Q: What are the two sequences?

A: The target is a GYD domain-containing protein from Verrucomicrobiota, possibly just one domain of it: MKRCITLLKFTEKGSAHIKESTSRAHAFDALAEKSGVKVEGQFWTIGHYDGALVLAADSEAKILHLLASLAALGNVRTETLQAFTDKEFVLRPPLGLDR

The starting binder is a nanobody, numbered sequentially along its chain: QVQLVETGGGLVQAGGSLRLSCAASGNIFGIVLTGWYRQAPGKQRELVAAIFYDGKTRYADSVQGRFTISRDNAKNAVYLQMNSLTPEDTAVYFCNALKLINSRTYTFEQYWGQGTQVTVSS

Co-folded model of the target and the binder:
């Protein structure tokens, strides 16, 4: 399971149509489903960023396809962080060579 | 820099077909998605079709089954075959390329062509 947190900032286009942002969120959920990506969280935020997503998929390629599709719509810019649950973090291979 | 040049637009009768071409040149390494967008007067630009680096395709619901996107890697060109055209397909069609510039943050940069007019008469 691959998981990420994606931070969002509205572009000028996305800001100009802010009242449509909830409709865009519903369209994003449909796009994520078609891409095989689970939306584990979806938030509008106040501060340096305007929103946040928690995404999970069984491959990074599915996440790349979804995030490329989102960027192509032109409403948001994204910054994405690889993320781990506590179980995933404990099972993550350490840096270096282990047997 | 990536440069995109569209060709193939024009006037066609309803029910007809057109094939659009988008030739890419310049620093094209890292393009992960190439697609076609369209903008009718007074409307927002919308995604029509896109093709990913691995050959997967996506289509707007309104064109599914009628339009086909394809790529020729030797020519660095992407094509949109548009069949069964209706007056609702009338728009300026733009080629877009999305380049992955930071794979750790999934940061993208977009490049646009000049647009080509497609007019479908009744």

Q: Where does it sit?

A: Mainly on a target helix bearing Leu64, His65, Leu67, Ala68, Ala71 and Ala72, and on a strand bearing Thr78 and Thr80. The nanobody's CDR2 gathers around His65, while CDR3 covers the helix's leucines and alanines and hydrogen-bonds to the strand. These structures and all effects on binding are computed, so they are plausible estimates rather than measurements.

Q: What does Y106L, in CDR3, do?

A: Predicted affinity increases, making this variant the best design so far. The binder's Tyr106 packs against target Ile63, Leu64, Leu67 and Thr80. Leucine keeps only Leu67 and Thr80, plus the backbone hydrogen bond to Thr78. Elsewhere, binder Tyr53 reaches His65 and Gln110 bonds to Ala72's backbone, while Gln44 loses His17. A smaller hydrophobic side chain may let the loops settle better.

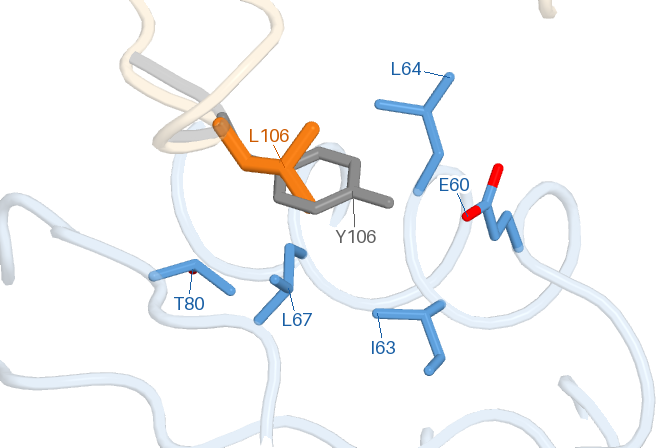
Y106L beside target Ile63, Leu64, Leu67 and Thr80, with the old side chain gray, the new one orange and target residues blue. Here and below, any dashes link polar atoms that lie close in one sampled model; the discussion ignores those that don't recur across predictions.

Q: And K56L, in CDR2?

A: Predicted affinity is about the same, so Lys56 stays. Both side chains rest against target His65, although binder Tyr53 loses its contact there. The lysine's charge seems to matter little.

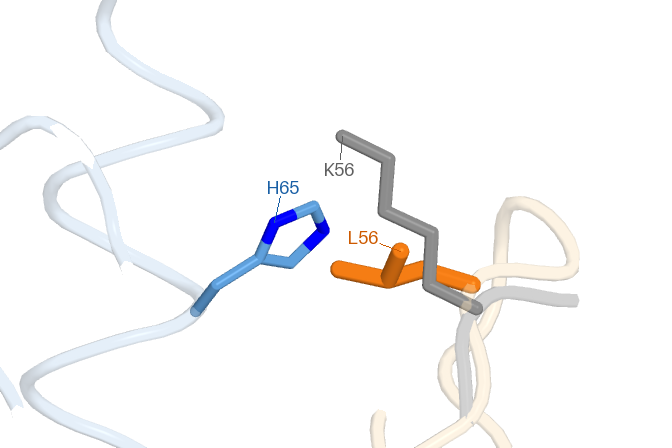
K56L next to target His65.

Q: What about L98M/T107S, both in CDR3?

A: The pair decreases predicted affinity and is dropped. Methionine retains the binder leucine's contacts with target Ala68 and Ala71 and adds Ala72. Thr107 only grazes target Thr78, and serine makes no lasting contact. Binder Gln110 also loses its bond to Ala72. Neither swap can be blamed individually.

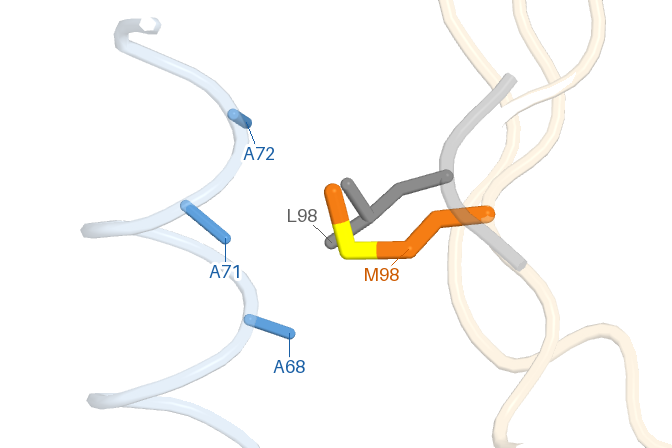
L98M with target Ala68, Ala71 and Ala72.

Q: How does Y53H/T105E fare?

A: Predicted affinity decreases sharply, and the variant is set aside. In the binder, Tyr53 lies against target Leu64 and His65, and Thr105 pairs backbone to backbone with Thr80. After the swaps, no reliable binding position emerges. A smaller, more polar ring or a new charge by the strand could be responsible.

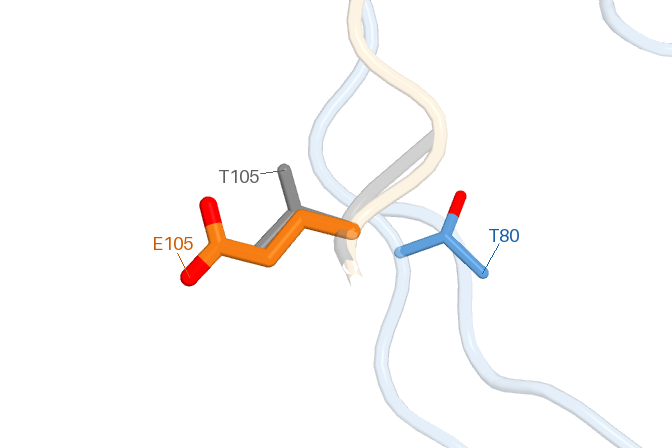
T105E near target Thr80.

Q: What happens with Y53W/R58D in CDR2?

A: Predicted affinity increases, and both swaps join Leu106 in the best design so far. Tryptophan meets the same target residues as tyrosine, Leu64 and His65, with a broader ring. At binder position 58, arginine's hydrogen bond to target Ser35 gives way to an aspartate salt bridge with Lys34. This variant alone cannot divide the credit.

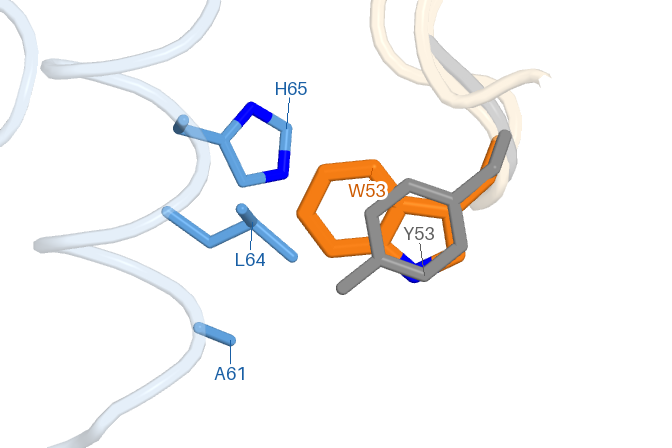
Y53W against target Ala61, Leu64 and His65.

Q: What does L98P do?

A: It brings a large decrease in predicted affinity, so Leu98 stays. The binder's leucine covers target Ala68 and Ala71, whereas the proline variant cannot be placed with confidence. Proline has less reach and no backbone NH, so it may both uncover the alanines and distort the base of CDR3.

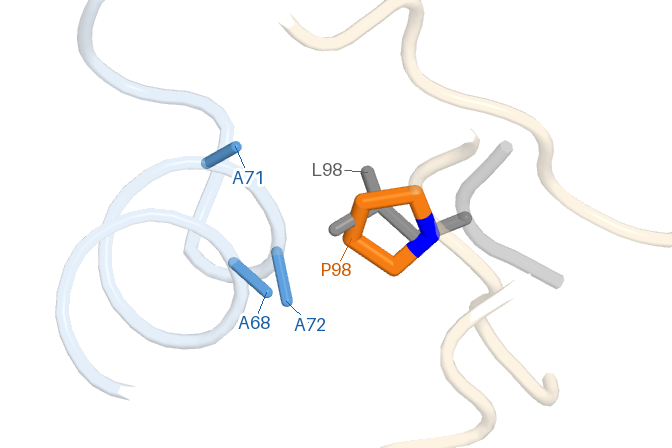
L98P opposite target Ala68, Ala71 and Ala72.

Q: And D54Y/L106N?

A: Predicted affinity decreases steeply, and neither swap is kept. Binder Asp54 hydrogen-bonds to target His65, and Leu106 packs against Leu67 and Thr80, but the variant has no dependable docked structure. Tyrosine replaces a short hydrogen-bond acceptor with a bulky ring, and asparagine puts a polar group at a hydrophobic contact. Either could hurt.

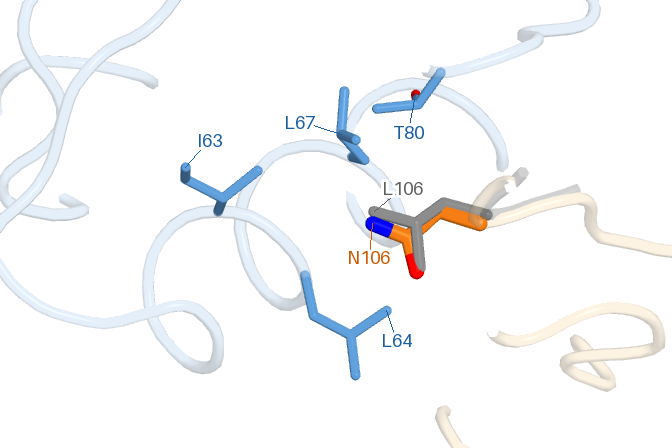
L106N among target Ile63, Leu64, Leu67 and Thr80.

Q: What about D54P/L106D at the same positions?

A: Again the decrease in predicted affinity is large, and the pair is discarded. How this variant would sit is uncertain. Proline cannot supply the side-chain bond to target His65, and aspartate would bring a charge up to target Leu67, but their effects cannot be separated.

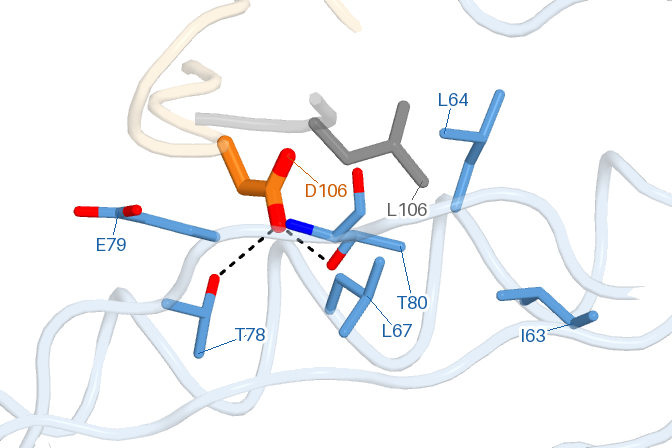
L106D with target Leu64, Leu67, Thr78 and Thr80.

Q: How does L33I/K56Q do?

A: Predicted affinity hardly moves, and the best design so far stands. In CDR1, Leu33 only brushes target Ala68 and Ala72, while isoleucine rests on Ala68. Glutamine takes over lysine's contact with target His65, and binder Leu98 adds Ala72. These look like interchangeable ways of covering the same surface.

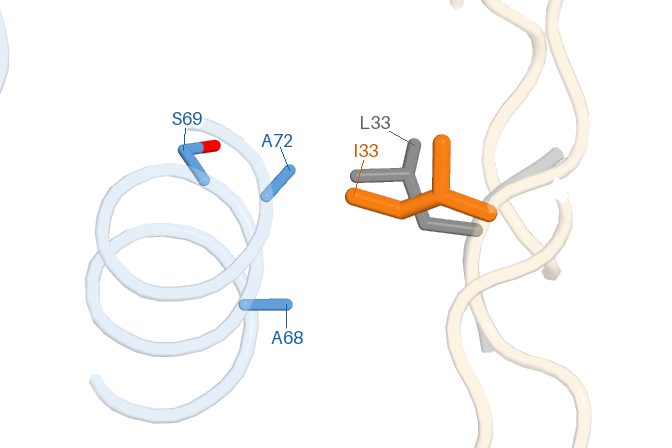
L33I beside target Ala68, Ser69 and Ala72.

Q: What does K56L do now that Trp53 and Asp58 are present?

A: It leaves predicted affinity essentially unchanged and is not adopted. Leucine lies against target His65 just as lysine does. All three side chains tried here have a hydrocarbon stretch, which may be all this contact needs.

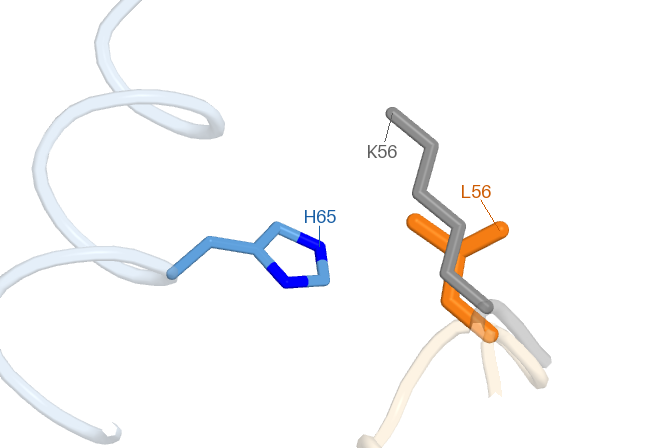
K56L alongside target His65.

Q: And W53F?

A: Predicted affinity decreases, so Trp53 remains. Phenylalanine still touches target Leu64 and His65, but the neighbouring binder Asp54 loses its hydrogen bond to His65. The larger ring may cover this patch more fully and help hold CDR2 in place.

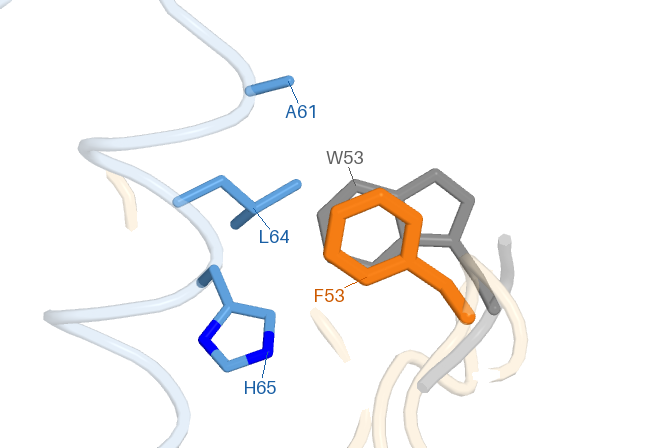
W53F by target Ala61, Leu64 and His65.

Q: What about F52W, one position along?

A: This swap decreases predicted affinity, and Phe52 is retained. Phenylalanine packs against target His65, and tryptophan adds Ala68 and Ser69. However, binder Lys56 loses His65 and Asp58 loses its salt bridge to Lys34. The extra bulk may shift the loop, offsetting the added contacts.

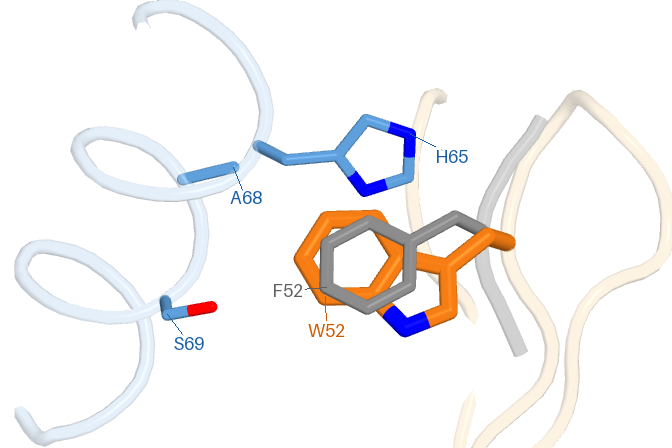
F52W with target His65, Ala68 and Ser69.

Q: What does D54L do?

A: Predicted affinity decreases greatly, so Asp54 stays. The binder's aspartate hydrogen-bonds to target His65, while leucine, similar in size but nonpolar, makes no consistent contact. This single swap suggests that the carboxylate is important, which also fits both paired variants that remove it.

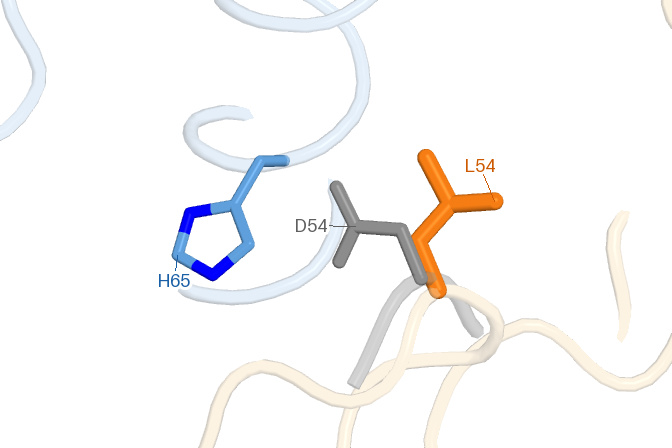
D54L near target His65.

Q: And D58N?

A: There is little change in predicted affinity, and Asp58 is kept. Asparagine gives up the salt bridge to target Lys34 and forms no stable contact in its place. The bridge thus appears to contribute little, perhaps because water competes for both charges.

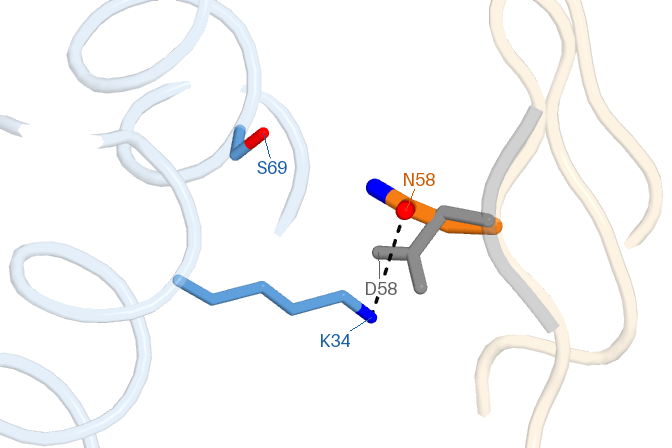
D58N with target Lys34 and Ser69.

Q: How does F108E, in CDR3, fare?

A: A steep decrease in predicted affinity rules it out. Binder Phe108 spans target Leu64, Leu67, Ala68 and Ala71. Glutamate keeps only Ala71 of these and hydrogen-bonds to Thr78. The loop also shifts along the strand: binder Leu106 replaces Thr105 as the backbone partner of Thr80, and loses Leu67 and Thr78. New polar bonds apparently cannot compensate for uncovering the hydrophobic patch.

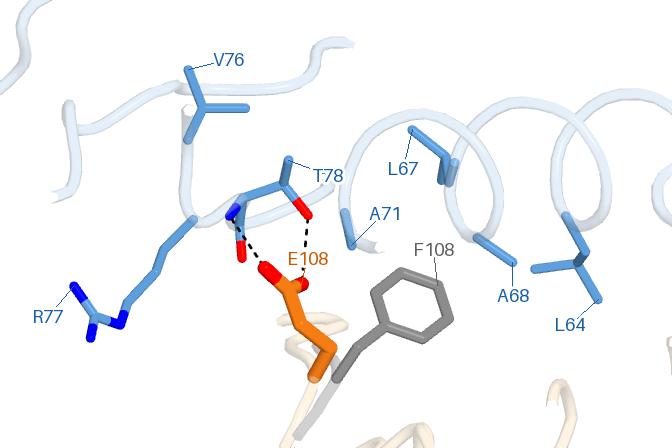
F108E among target Leu64, Leu67, Ala68, Ala71 and Thr78.

Q: What happens with W53Y, restoring the original residue?

A: Predicted affinity decreases, and tryptophan stays. Tyrosine holds on to target Leu64 but not His65, and binder Asp58 loses its bridge to Lys34. Since Asp58 is still present, this isolates a benefit of Trp53, suggesting that it drives much of the gain from Y53W/R58D.

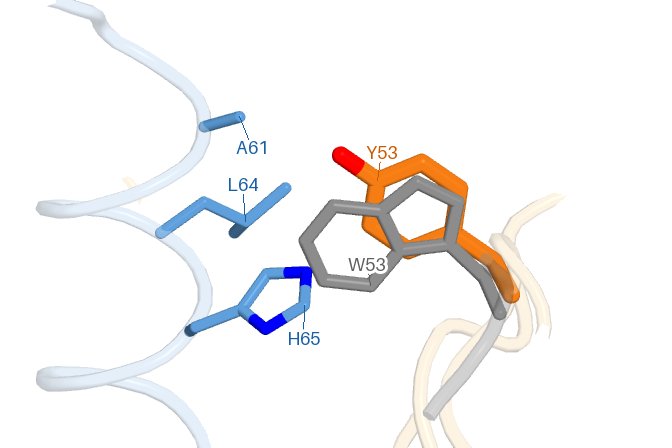
W53Y facing target Ala61, Leu64 and His65.

Q: And L106Y, another reversion?

A: It decreases predicted affinity, so Leu106 remains. Tyrosine regains target Ile63 and Leu64 but loses the backbone bond to Thr78. Binder Leu33 gains Ala72 and Gln44 regains His17, while Gln110 loses its bond to Ala72. In both comparisons tyrosine touches more residues yet fares worse, perhaps because its ring hinders the seating of CDR3.

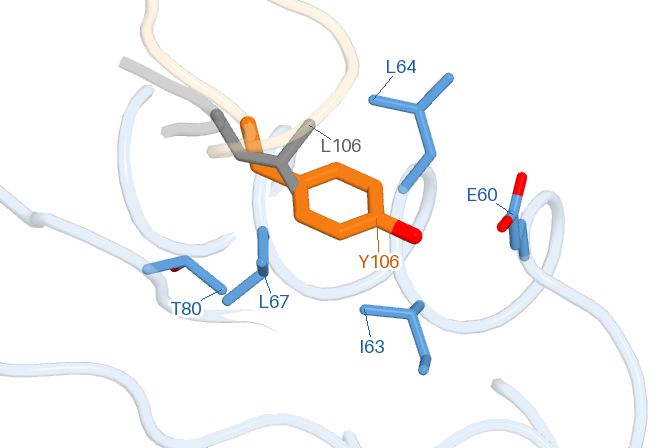
L106Y beside target Ile63, Leu64, Leu67 and Thr80.

Q: What about F52P/D58H?

A: Predicted affinity decreases drastically, and the pair is left behind. Binder Phe52 contacts target His65 and Asp58 pairs with Lys34, but the variant finds no convincing placement. With that bridge seemingly dispensable, proline is the likelier cause, removing a ring and constraining the backbone, though histidine is untested alone.

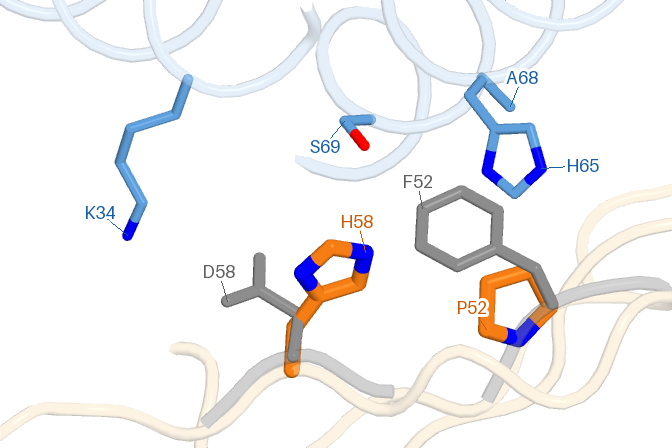
F52P/D58H with target Lys34, His65, Ala68 and Ser69.

Q: What does Q110L, in CDR3, do?

A: Predicted affinity increases, and this becomes the best design so far. Glutamine touches target Ala72 and hydrogen-bonds to the backbones of Ala71 and Ala72, whereas leucine simply packs against Ala72. Binder Asn96 now bonds to Ala72's backbone, Gln44 bonds to target Glu20, and Thr107 contacts Glu79. A nonpolar side chain may suit the alanine better while Asn96 meets the backbone's need for a partner.

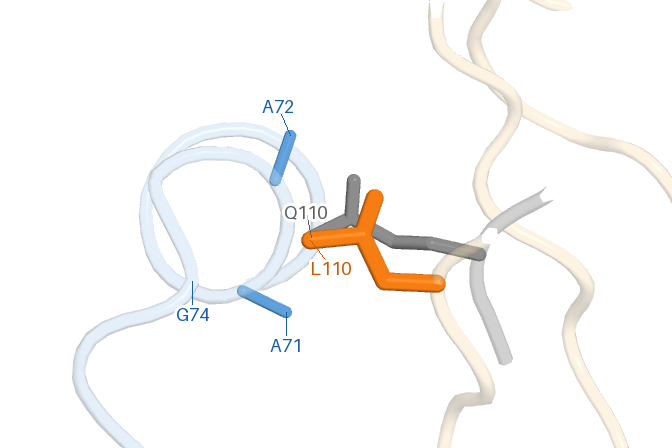
Q110L next to target Ala71, Ala72 and Gly74.

Q: Which design is best overall?

A: The one carrying Y53W/R58D/Y106L/Q110L. Its predicted affinity is far higher than the starting design's, and the modelled interface is moderately confident. Its sequence is: QVQLVETGGGLVQAGGSLRLSCAASGNIFGIVLTGWYRQAPGKQRELVAAIFWDGKTDYADSVQGRFTISRDNAKNAVYLQMNSLTPEDTAVYFCNALKLINSRTLTFELYWGQGTQVTVSS

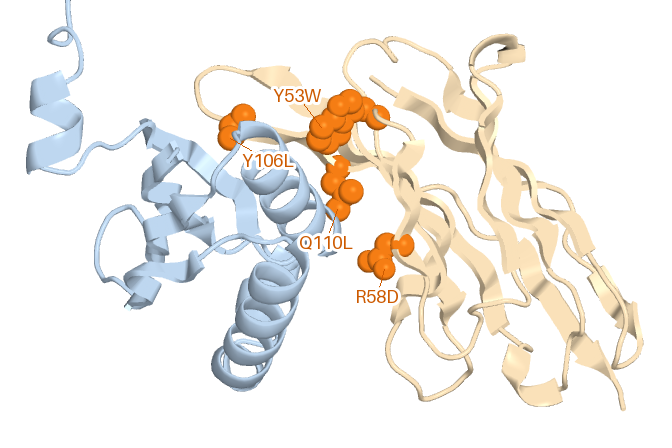
The final complex, with the target pale blue, the binder pale orange and the side chains that differ from the start as orange spheres.

Q: What does this target want from a binder?

A: The predictions favor hydrophobic cover for the helix, with a few well-placed hydrogen bonds. In CDR3, that means Phe108 across target Leu64, Leu67, Ala68 and Ala71, with leucines at 98, 106 and 110. The backbones of binder residues 105 and 106 hold the target strand at Thr80 and Thr78. Around target His65, the predictions favor Phe52, the broad ring of Trp53 and a hydrogen bond from Asp54. Binder positions 33, 56 and 58 appear more tolerant.

They disfavor a charge at 108, proline at 98, losing the aspartate at 54, larger rings at 52 or 106, and smaller rings at 53. Extra contacts do not reliably raise predicted affinity, so a side chain is best judged together with what its neighbours gain or lose.